The target is the C-terminal domain of glutathione S-transferase 2 from wheat, Triticum aestivum. Its binding site is a largely helical surface that mixes aliphatic and aromatic side chains with charged ones, and a 92-residue minibinder meets it with its second and third helices.

Target sequence: GIEELAMVDVWTEVEAQQYYPAISPVVFECIIIPFIIPGGGAAPNQTVVDESLERLRGVLGIYEARLEKSRYLAGDSISFADLNHIPFTFYFMTTPYAKVFDEYPKVKAWWEMLMARPAVQRVCKHMPTEF

Starting binder: DLLLRLLRRLGNGIGDIDDILEMLMLLFAEFVRRATRRTKREVEEIERRAARSGSSESEEEAEISRAIRRLRSSFRAYKQLYRFLLRRLLTS

Structure prediction before any mutation:
């Protein structure tokens, strides 16, 4: 119904405005920048990583509270709102900070449900984590 | 080549959510990989020019920073494209 579509829109915007800005700098600092500037630039900018992780923890706490009351972000069925999280979360899980999700059991279980999908499993077999 | 094969699958009426998701994830990963490799080549060229011309360290750092900022913008654009296509194909 229209209420479900509204919840999908809400959580889609939460991903764009809150989740992506918190998680993407960790991916950049830990994975992307070391590939571009190996030698002297191999170590991440720890200030950026620490600030981004603090922001991410705040976002995941909000997700945890939501997922205590809902199987998926927008309701009982998987939706576009959940699937939007996959590309950058997948890369984040290859960083040393993947275990931050262990602090949020409902968020971790939610991610495991997404990872269990056949499509994500097939991509994991073929998606390069190196550039 | 991979992009063309994925677009053909999209045009042929891909039936379920997992096929759409797989195609879009692979497309996103390919765009990210190409942009990242291009930026690495740009940074290497900046470094070579700086070594030849004797450019200051601060000028070199500024050029590299601009290249990395462009890459961040490309990732945001590719993420927005992923978001747009995923929504369109799942709700069409």
């Amino acid at each position: 119904g229209i209420e479900e579509l509204a919840m999908v829109d809400v959580w889609t915007e939460v991903e764009a405005q809150q989740y992506y800005p918190a998680i993407s700098p960790v991916v950049f600092e830990c994975i992307i920048i070391p590939f571009i500037i190996p030698g002297g630039g191999a170590a991440p900018n720890q200030t950026v990583v620490d600030e981004s992780l603090e922001r991410l923890r705040g976002v995941l706490g909000i997700y945890e509270a939501r997922l205590e009351k809902s199987r998926y972000l927008a309701g009982d069925s998987i939706s576009f709102a959940d699937l939007n999280h996959i590309p950058f979360t997948f890369y984040f899980m290859t960083t040393p900070y993947a275990k931050v999700f262990d602090e949020y059991p409902k968020v971790k279980a939610w991610w495991e449900m997404l990872m269990a999908r056949p499509a994500v499993q097939r991509v994991c077999k073929h998606m390069p984590t190196e550039f | 080549d991979l992009l063309l094969r994925l677009l053909r699958r999209l045009g042929n009426g891909i039936g379920d959510i997992d096929d759409i998701l797989e195609m879009l994830m692979l497309l996103f990963a390919e765009f990210v990989r190409r942009a990242t490799r291009r930026t690495k080549r740009e940074v290497e060229e900046i470094e070579r020019r700086a070594a030849r011309s004797g450019s200051s360290e601060s000028e070199e750092e500024a050029e590299i920073s601009r290249a990395i900022r462009r890459l961040r913008s490309s990732f945001r654009a590719y993420k927005q494209l992923y978001r747009f296509l995923l929504r369109r194909l799942l709700t069409s």

All structures and effects on binding described here are computed by a model, and none is measured. Each trial is compared with the reference, the best design so far. Edited residues belong to the binder, and the partners they touch belong to the target.

The first trial makes Leu24Met and Met25Leu. Leu24 has no lasting contact, while Met25 lies against Ile86, Val120 and Val123. Predicted affinity increases, and this design becomes the reference. Met24 also stays clear of the target, but Leu25 keeps the old partners and adds Pro87. A better fit of leucine in this hydrophobic patch is the likely reason, although the edits are not tested separately.

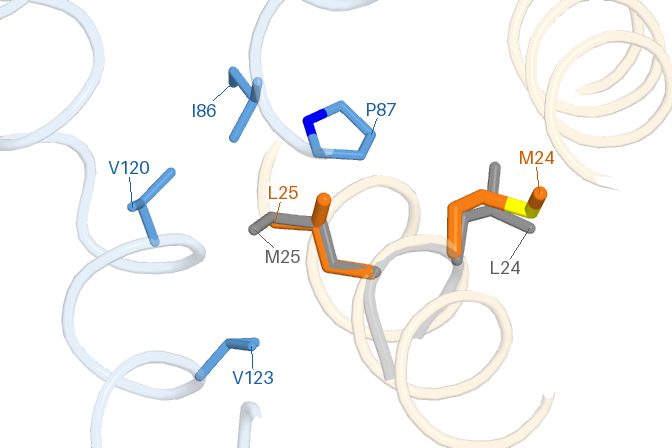
Met25Leu and Leu24Met with target Ile86, Pro87, Val120 and Val123; in close-ups, old side chains are gray, new ones orange and target residues blue. Dashes in these pictures mark polar contacts in a single prediction; the text follows the consensus of the predictions, so the two can differ.

Next come Leu21Phe and Leu86Phe. Leu21 touches Leu83, Ile86 and Ala119, and Leu86 touches Phe80 and Leu83. Predicted binding is greatly reduced. Phe21 trades Ala119 for Val120, and Phe86 loses Leu83. Either ring may be too bulky for a space that suits leucine.

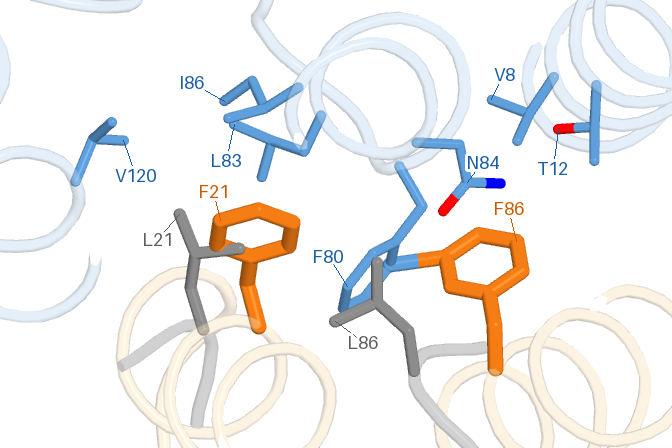
Leu21Phe and Leu86Phe near target Phe80, Leu83, Ile86 and Val120.

Leu71Glu and Arg76Glu replace a leucine resting on Phe28 and an arginine that grazes Tyr20. The pair is predicted to be harmful. Glu76 lies against Tyr20, and Glu71 against Phe28, Ile32 and Ile36. Contacts are added, but placing carboxylates against such nonpolar surfaces probably costs them water without compensation.

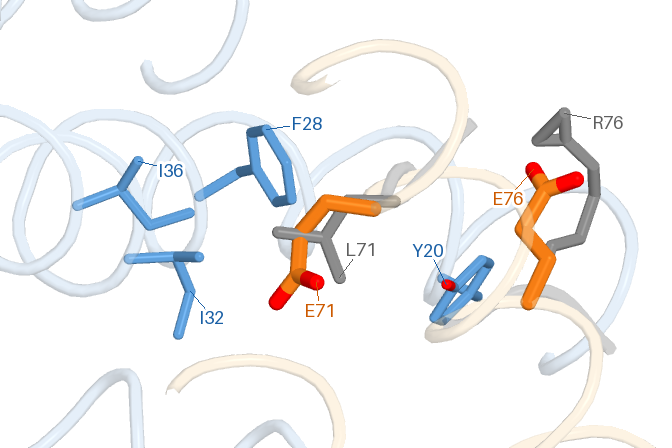
Leu71Glu and Arg76Glu with target Tyr20, Phe28, Ile32 and Ile36.

Ala29Arg is combined with Lys79Met. Ala29 touches Met127. Lys79 lies among Tyr20, Pro87 and Phe88, forming a salt bridge with Glu15 and a hydrogen bond to the Asn84 backbone. The modelled interaction gets stronger, and both edits are carried into the new reference. Arg29 keeps Met127 and reaches His126, hydrogen bonding to its backbone. Met79 gives up the polar bonds but retains the packing. Methionine may suit these ring-lined surroundings better than a charge does, though either edit could supply the gain.

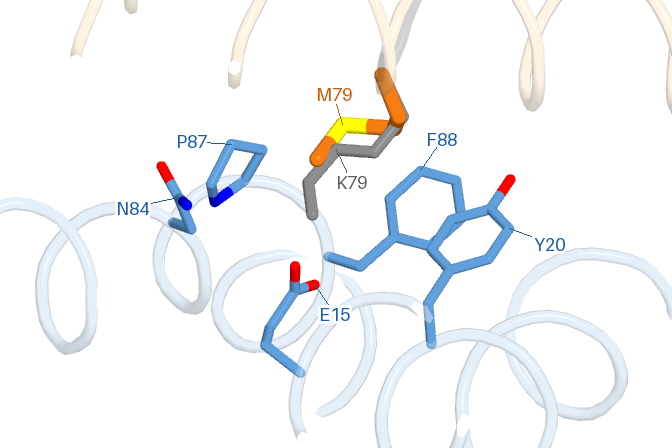
Lys79Met with target Glu15, Tyr20, Asn84, Pro87 and Phe88.

Leu21Ala shortens the side chain that meets Leu83, Ile86 and Ala119, while Thr36Asn alters a contact with Ile32 and Phe35. Predicted binding is essentially unchanged, so the reference stays. Ala21 retains only Leu83, and Asn36 exchanges Ile32 for Phe131. New contacts from binder Ile17 to Ile78 and Ser79 may offset the lost packing.

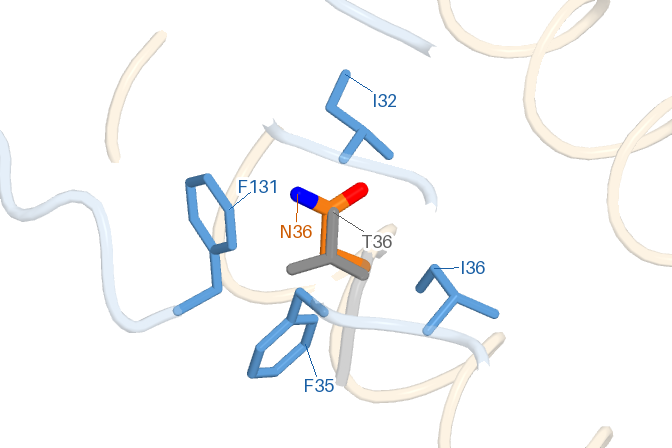
Thr36Asn with target Ile32, Phe35, Ile36 and Phe131.

Leu86Lys and Thr91His change residues that both lie on Phe80, with Leu86 also touching Leu83. Predicted affinity decreases sharply. Lys86 keeps Phe80 and hydrogen bonds to Asn84 but loses Leu83, while His91 moves to Leu5. A charge probably serves this hydrophobic patch poorly, and binder Asp19 also loses its salt bridge with Arg122.

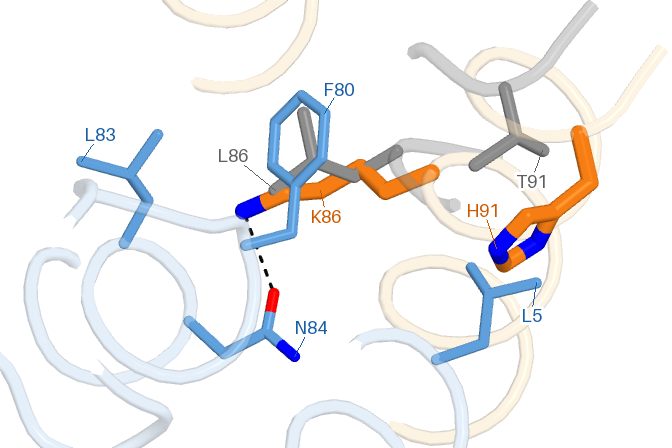
Leu86Lys and Thr91His with target Leu5, Phe80, Leu83 and Asn84.

In the trial of Leu26Met and Phe28Leu, the original leucine touches Val123, and the phenylalanine meets Pro87, Phe88 and Tyr91. The edits are predicted to be neutral and are not kept. Met26 only brushes Val123, and Leu28 retains just Pro87. The aromatic contacts appear dispensable when a smaller hydrophobic residue takes the ring's place.

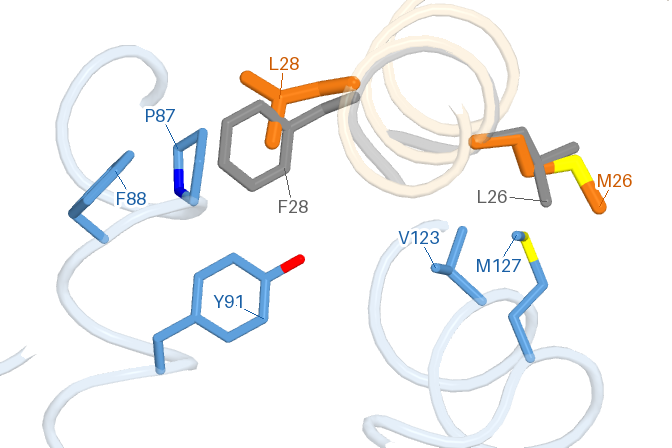
Phe28Leu and Leu26Met with target Pro87, Phe88, Tyr91 and Val123.

Arg33Ile, at a contact with Phe131, is paired with Leu86Lys, at the contact with Phe80 and Leu83. The modelled interaction gets much weaker. Ile33 touches Pro128 and Phe131, but the binder shifts on the target, and Lys86 leaves its hydrophobic partners for Thr12 and salt bridges with Asp9 and Glu13. Leu86Lys, shared with an earlier large loss, is the likelier cause.

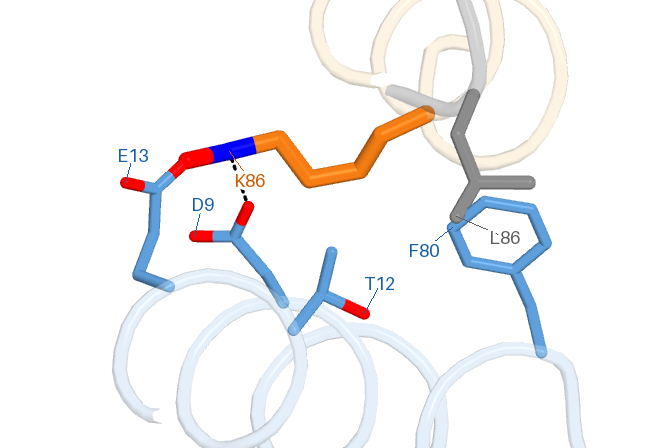
Leu86Lys with target Asp9, Thr12, Glu13 and Phe80, the old binder laid onto the new pose.

Val32Ala and Arg33Ala trim two neighbors that touch Phe131, the valine also meeting Tyr91. This is predicted to be harmless, with no gain to carry forward. Both alanines make only marginal contact, which suggests that the original side chains contribute little.

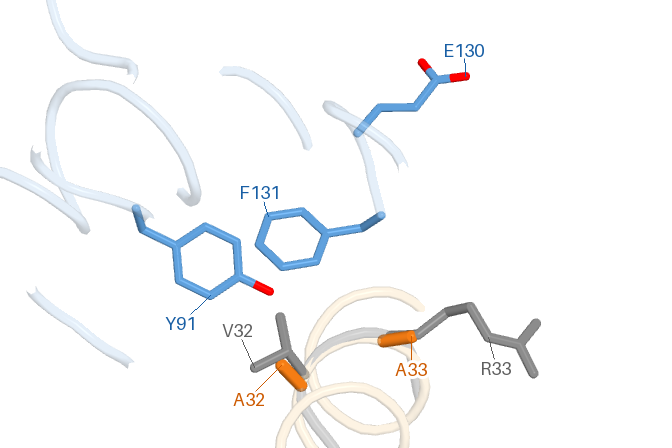
Val32Ala and Arg33Ala near target Tyr91, Glu130 and Phe131.

Leu25Ile accompanies Thr36Phe. Leu25 spans Ile86, Pro87, Val120 and Val123, and Thr36 touches Ile32 and Phe35. Predicted binding is reduced. Phe36 adds Ile36 and Phe131, but Ile25 loses Ile86 and Pro87. Branching next to the backbone may keep isoleucine from spanning the patch, although the larger residue at 36 could also be responsible.

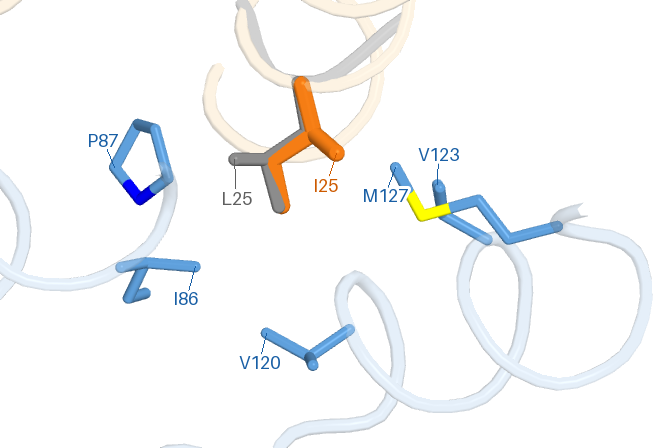
Leu25Ile with target Ile86, Pro87, Val120, Val123 and Met127.

Leu26Lys and Arg29Val replace the leucine on Val123 and the arginine that engages His126 and Met127. Predicted affinity holds about level, and the reference stands. Lys26 scarcely reaches Val123, and Val29 keeps only Met127. The hydrogen bond to His126 thus seems unnecessary, which points indirectly to Met79 as the source of the earlier gain.

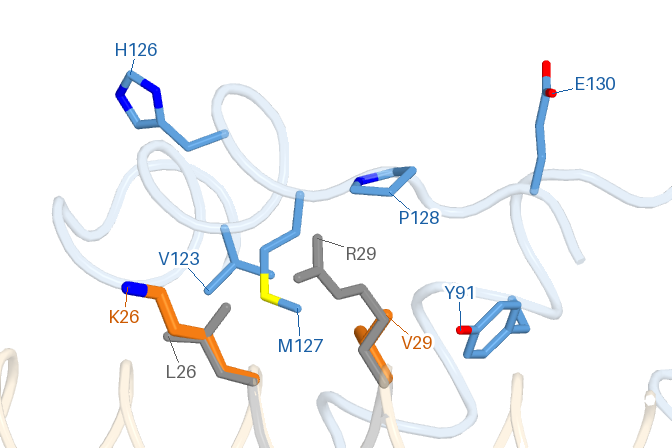
Arg29Val and Leu26Lys near target Val123, His126 and Met127.

Leu71Tyr and Arg83Tyr follow. Leu71 rests on Phe28, while Arg83 forms a salt bridge with Glu15 and touches Ala16 and Asn84. The combination is predicted to be strongly deleterious. Tyr71 adds Ile32, and Tyr83 hydrogen bonds to Glu15 but loses Ala16. A neutral hydroxyl may be a poor substitute for the charge pair, and binder Tyr82 also loses its hydrogen bond to the Leu83 backbone.

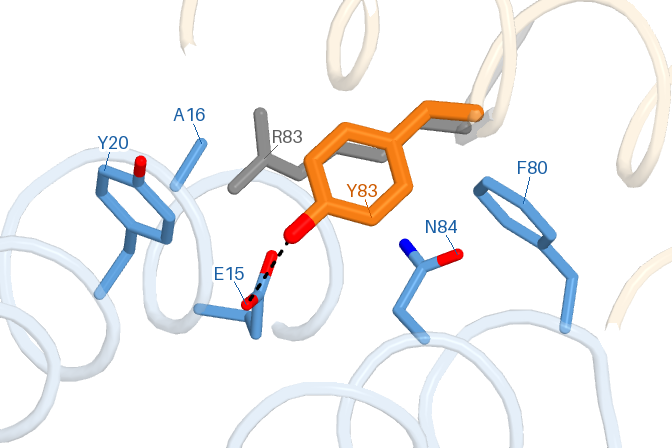
Arg83Tyr with target Glu15, Ala16, Tyr20, Phe80 and Asn84.

Arg37Lys is tried with Arg83Met. Arg37 lies on Phe35 and Phe131 and hydrogen bonds to the latter's backbone, while Arg83 pairs with Glu15. Predicted affinity decreases. Lys37 retains only Phe35, and Met83 only Asn84. Each edit removes a polar interaction made by a guanidinium group, so either could account for the decline.

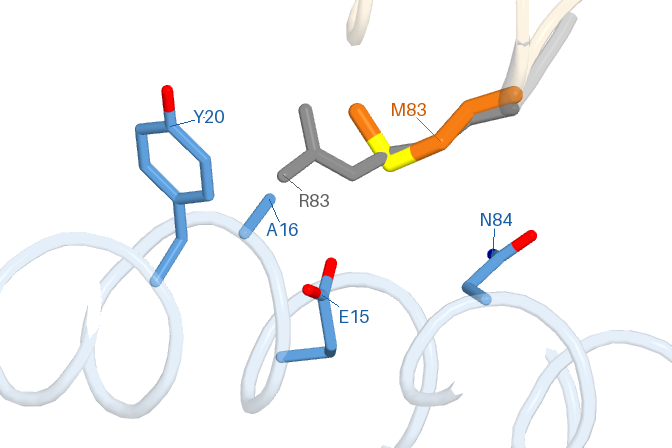
Arg83Met with target Glu15, Ala16, Tyr20 and Asn84.

Arg33Met and Arg72Lys alter the arginine on Phe131 and another that touches Phe28 and pairs with Glu29. The modelled interaction stays much the same, and neither edit is kept. Met33 skims Pro128 and Phe131, and Lys72 keeps Phe28 without the salt bridge. That bridge apparently matters little, as does the hydrogen bond from binder Arg37, which also disappears.

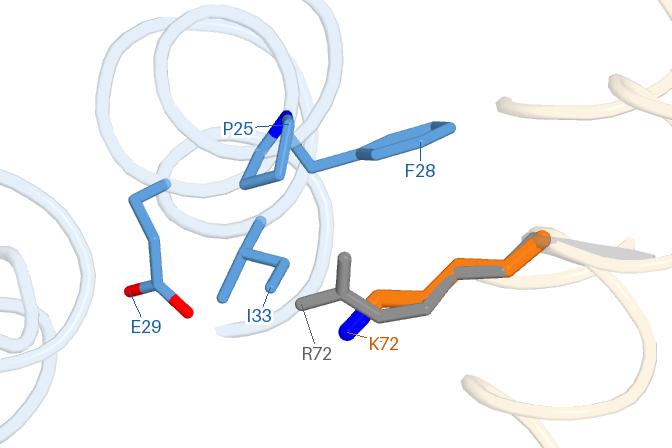
Arg72Lys with target Pro25, Phe28, Glu29 and Ile33.

Glu22Leu joins Phe28Pro. Glu22 touches Ala119 and forms a salt bridge with Arg122, while Phe28 meets Pro87, Phe88 and Tyr91. Predicted binding is severely reduced. Leu22 touches only Val123, and Pro28 only Pro87. Since leucine at 28 is tolerated with the same lone partner, the likelier causes are proline's disturbance of the helix, the lost charge pair, or both.

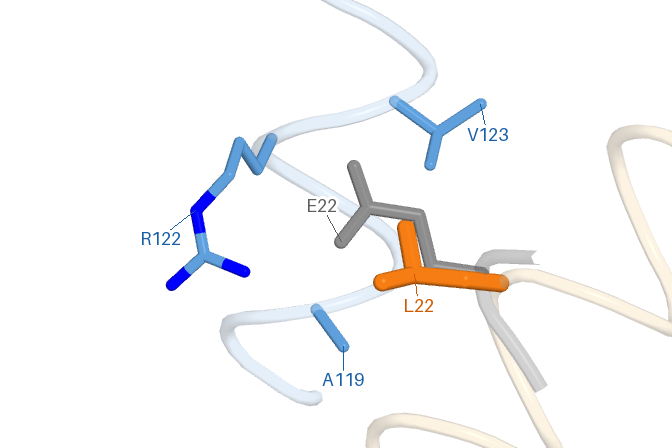
Glu22Leu with target Ala119, Arg122 and Val123.

Val32Tyr and Thr91Leu enlarge a residue touching Tyr91 and Phe131 and another touching Phe80. The change is predicted to be neutral, leaving the reference in place. Tyr32 exchanges Phe131 for Ile32, and Leu91 adds Leu5. Both positions seem to have room for larger side chains without rewarding them.

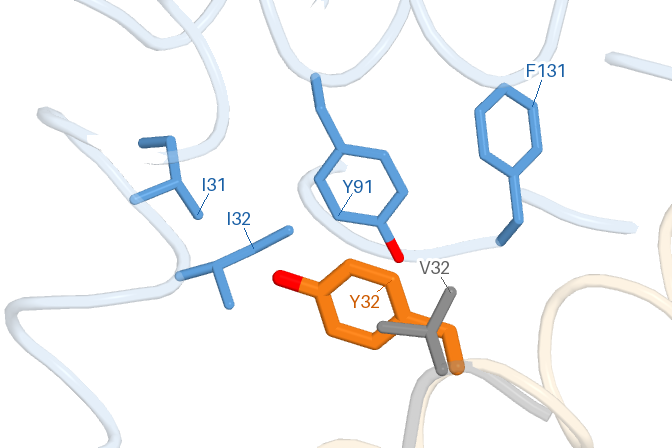
Val32Tyr with target Ile31, Ile32, Tyr91 and Phe131.

Asp18Ala is combined with Arg83Trp. Asp18 pairs with Arg117, touches Pro118 and hydrogen bonds to the Ala119 backbone, while Arg83 pairs with Glu15. Predicted affinity decreases steeply. Ala18 barely reaches Ala119, and Trp83 lies on Asn84 and Pro87. Losing charge pairing on both helices probably outweighs the new packing.

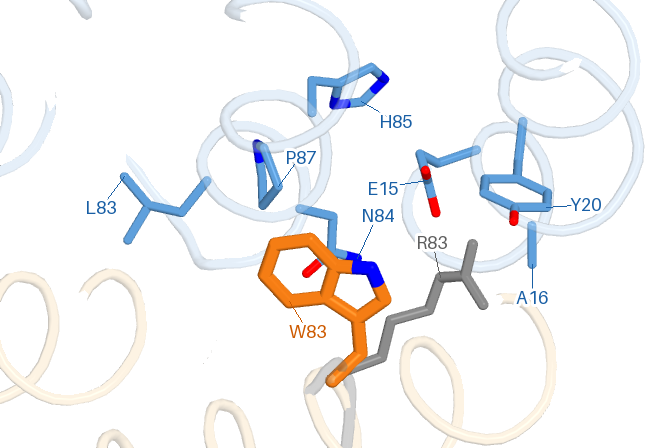
Arg83Trp with target Glu15, Ala16, Asn84 and Pro87.

Leu21Phe and Arg83Gln replace the leucine against Leu83, Ile86 and Ala119 and the arginine paired with Glu15. The edits are predicted to be very harmful. Phe21 again trades Ala119 for Val120, and Gln83 touches Thr12 and Asn84 without engaging Glu15. Crowding at 21 and a missing charge at 83 both fit the earlier results, so neither can be singled out.

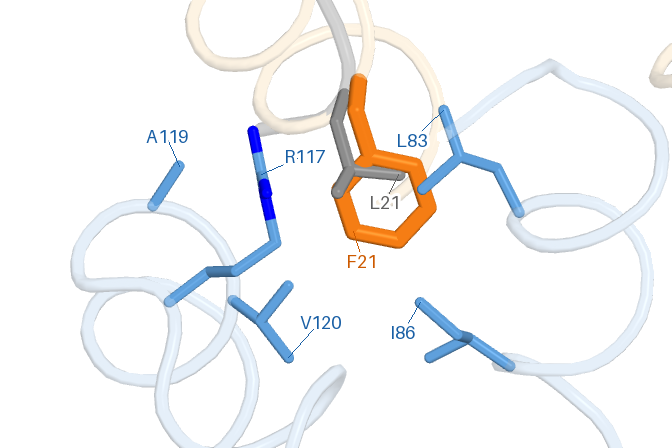
Leu21Phe with target Leu83, Ile86, Arg117, Ala119 and Val120.

The best design overall is the reference from the fourth trial, carrying Leu24Met, Met25Leu, Ala29Arg and Lys79Met. Its predicted binding is improved over the start, and its interface is modelled with confidence.

Final binder: DLLLRLLRRLGNGIGDIDDILEMMLLLFREFVRRATRRTKREVEEIERRAARSGSSESEEEAEISRAIRRLRSSFRAYMQLYRFLLRRLLTS

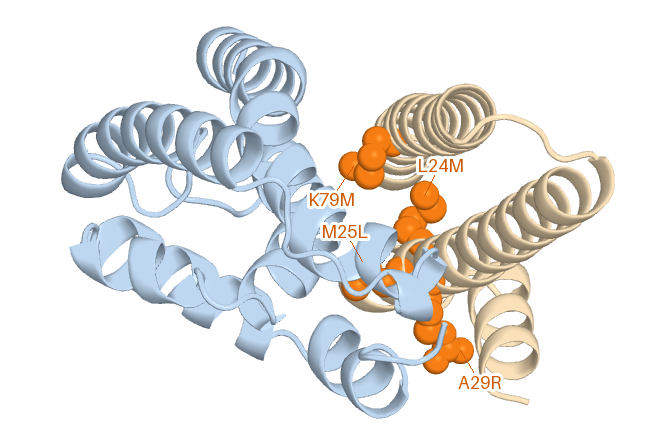
The final complex, with the target pale blue, the binder pale orange and side chains that differ from the start as orange spheres.

Because the edits come in pairs, preferences at single positions remain inferences. The predictions favor a hydrophobic center of moderately sized binder side chains: Leu25 against target Ile86, Pro87, Val120 and Val123, Met79 against target Tyr20, Pro87 and Phe88, and Leu86 against target Phe80 and Leu83. Around it they favor complementary charges, most consistently binder Arg83 facing target Glu15 and, less certainly, binder Asp18 and Glu22 facing target Arg117 and Arg122.

Binder positions 26, 29, 32 and 33 appear permissive, 21 tolerates alanine, and 28 accepts leucine. The predictions argue against phenylalanine at 21 or 86, lysine at 86, isoleucine at 25, glutamate or tyrosine at 71, proline at 28 and an uncharged residue at 83. On this surface they favor matching each side chain's size and polarity to its surroundings over simply adding contacts.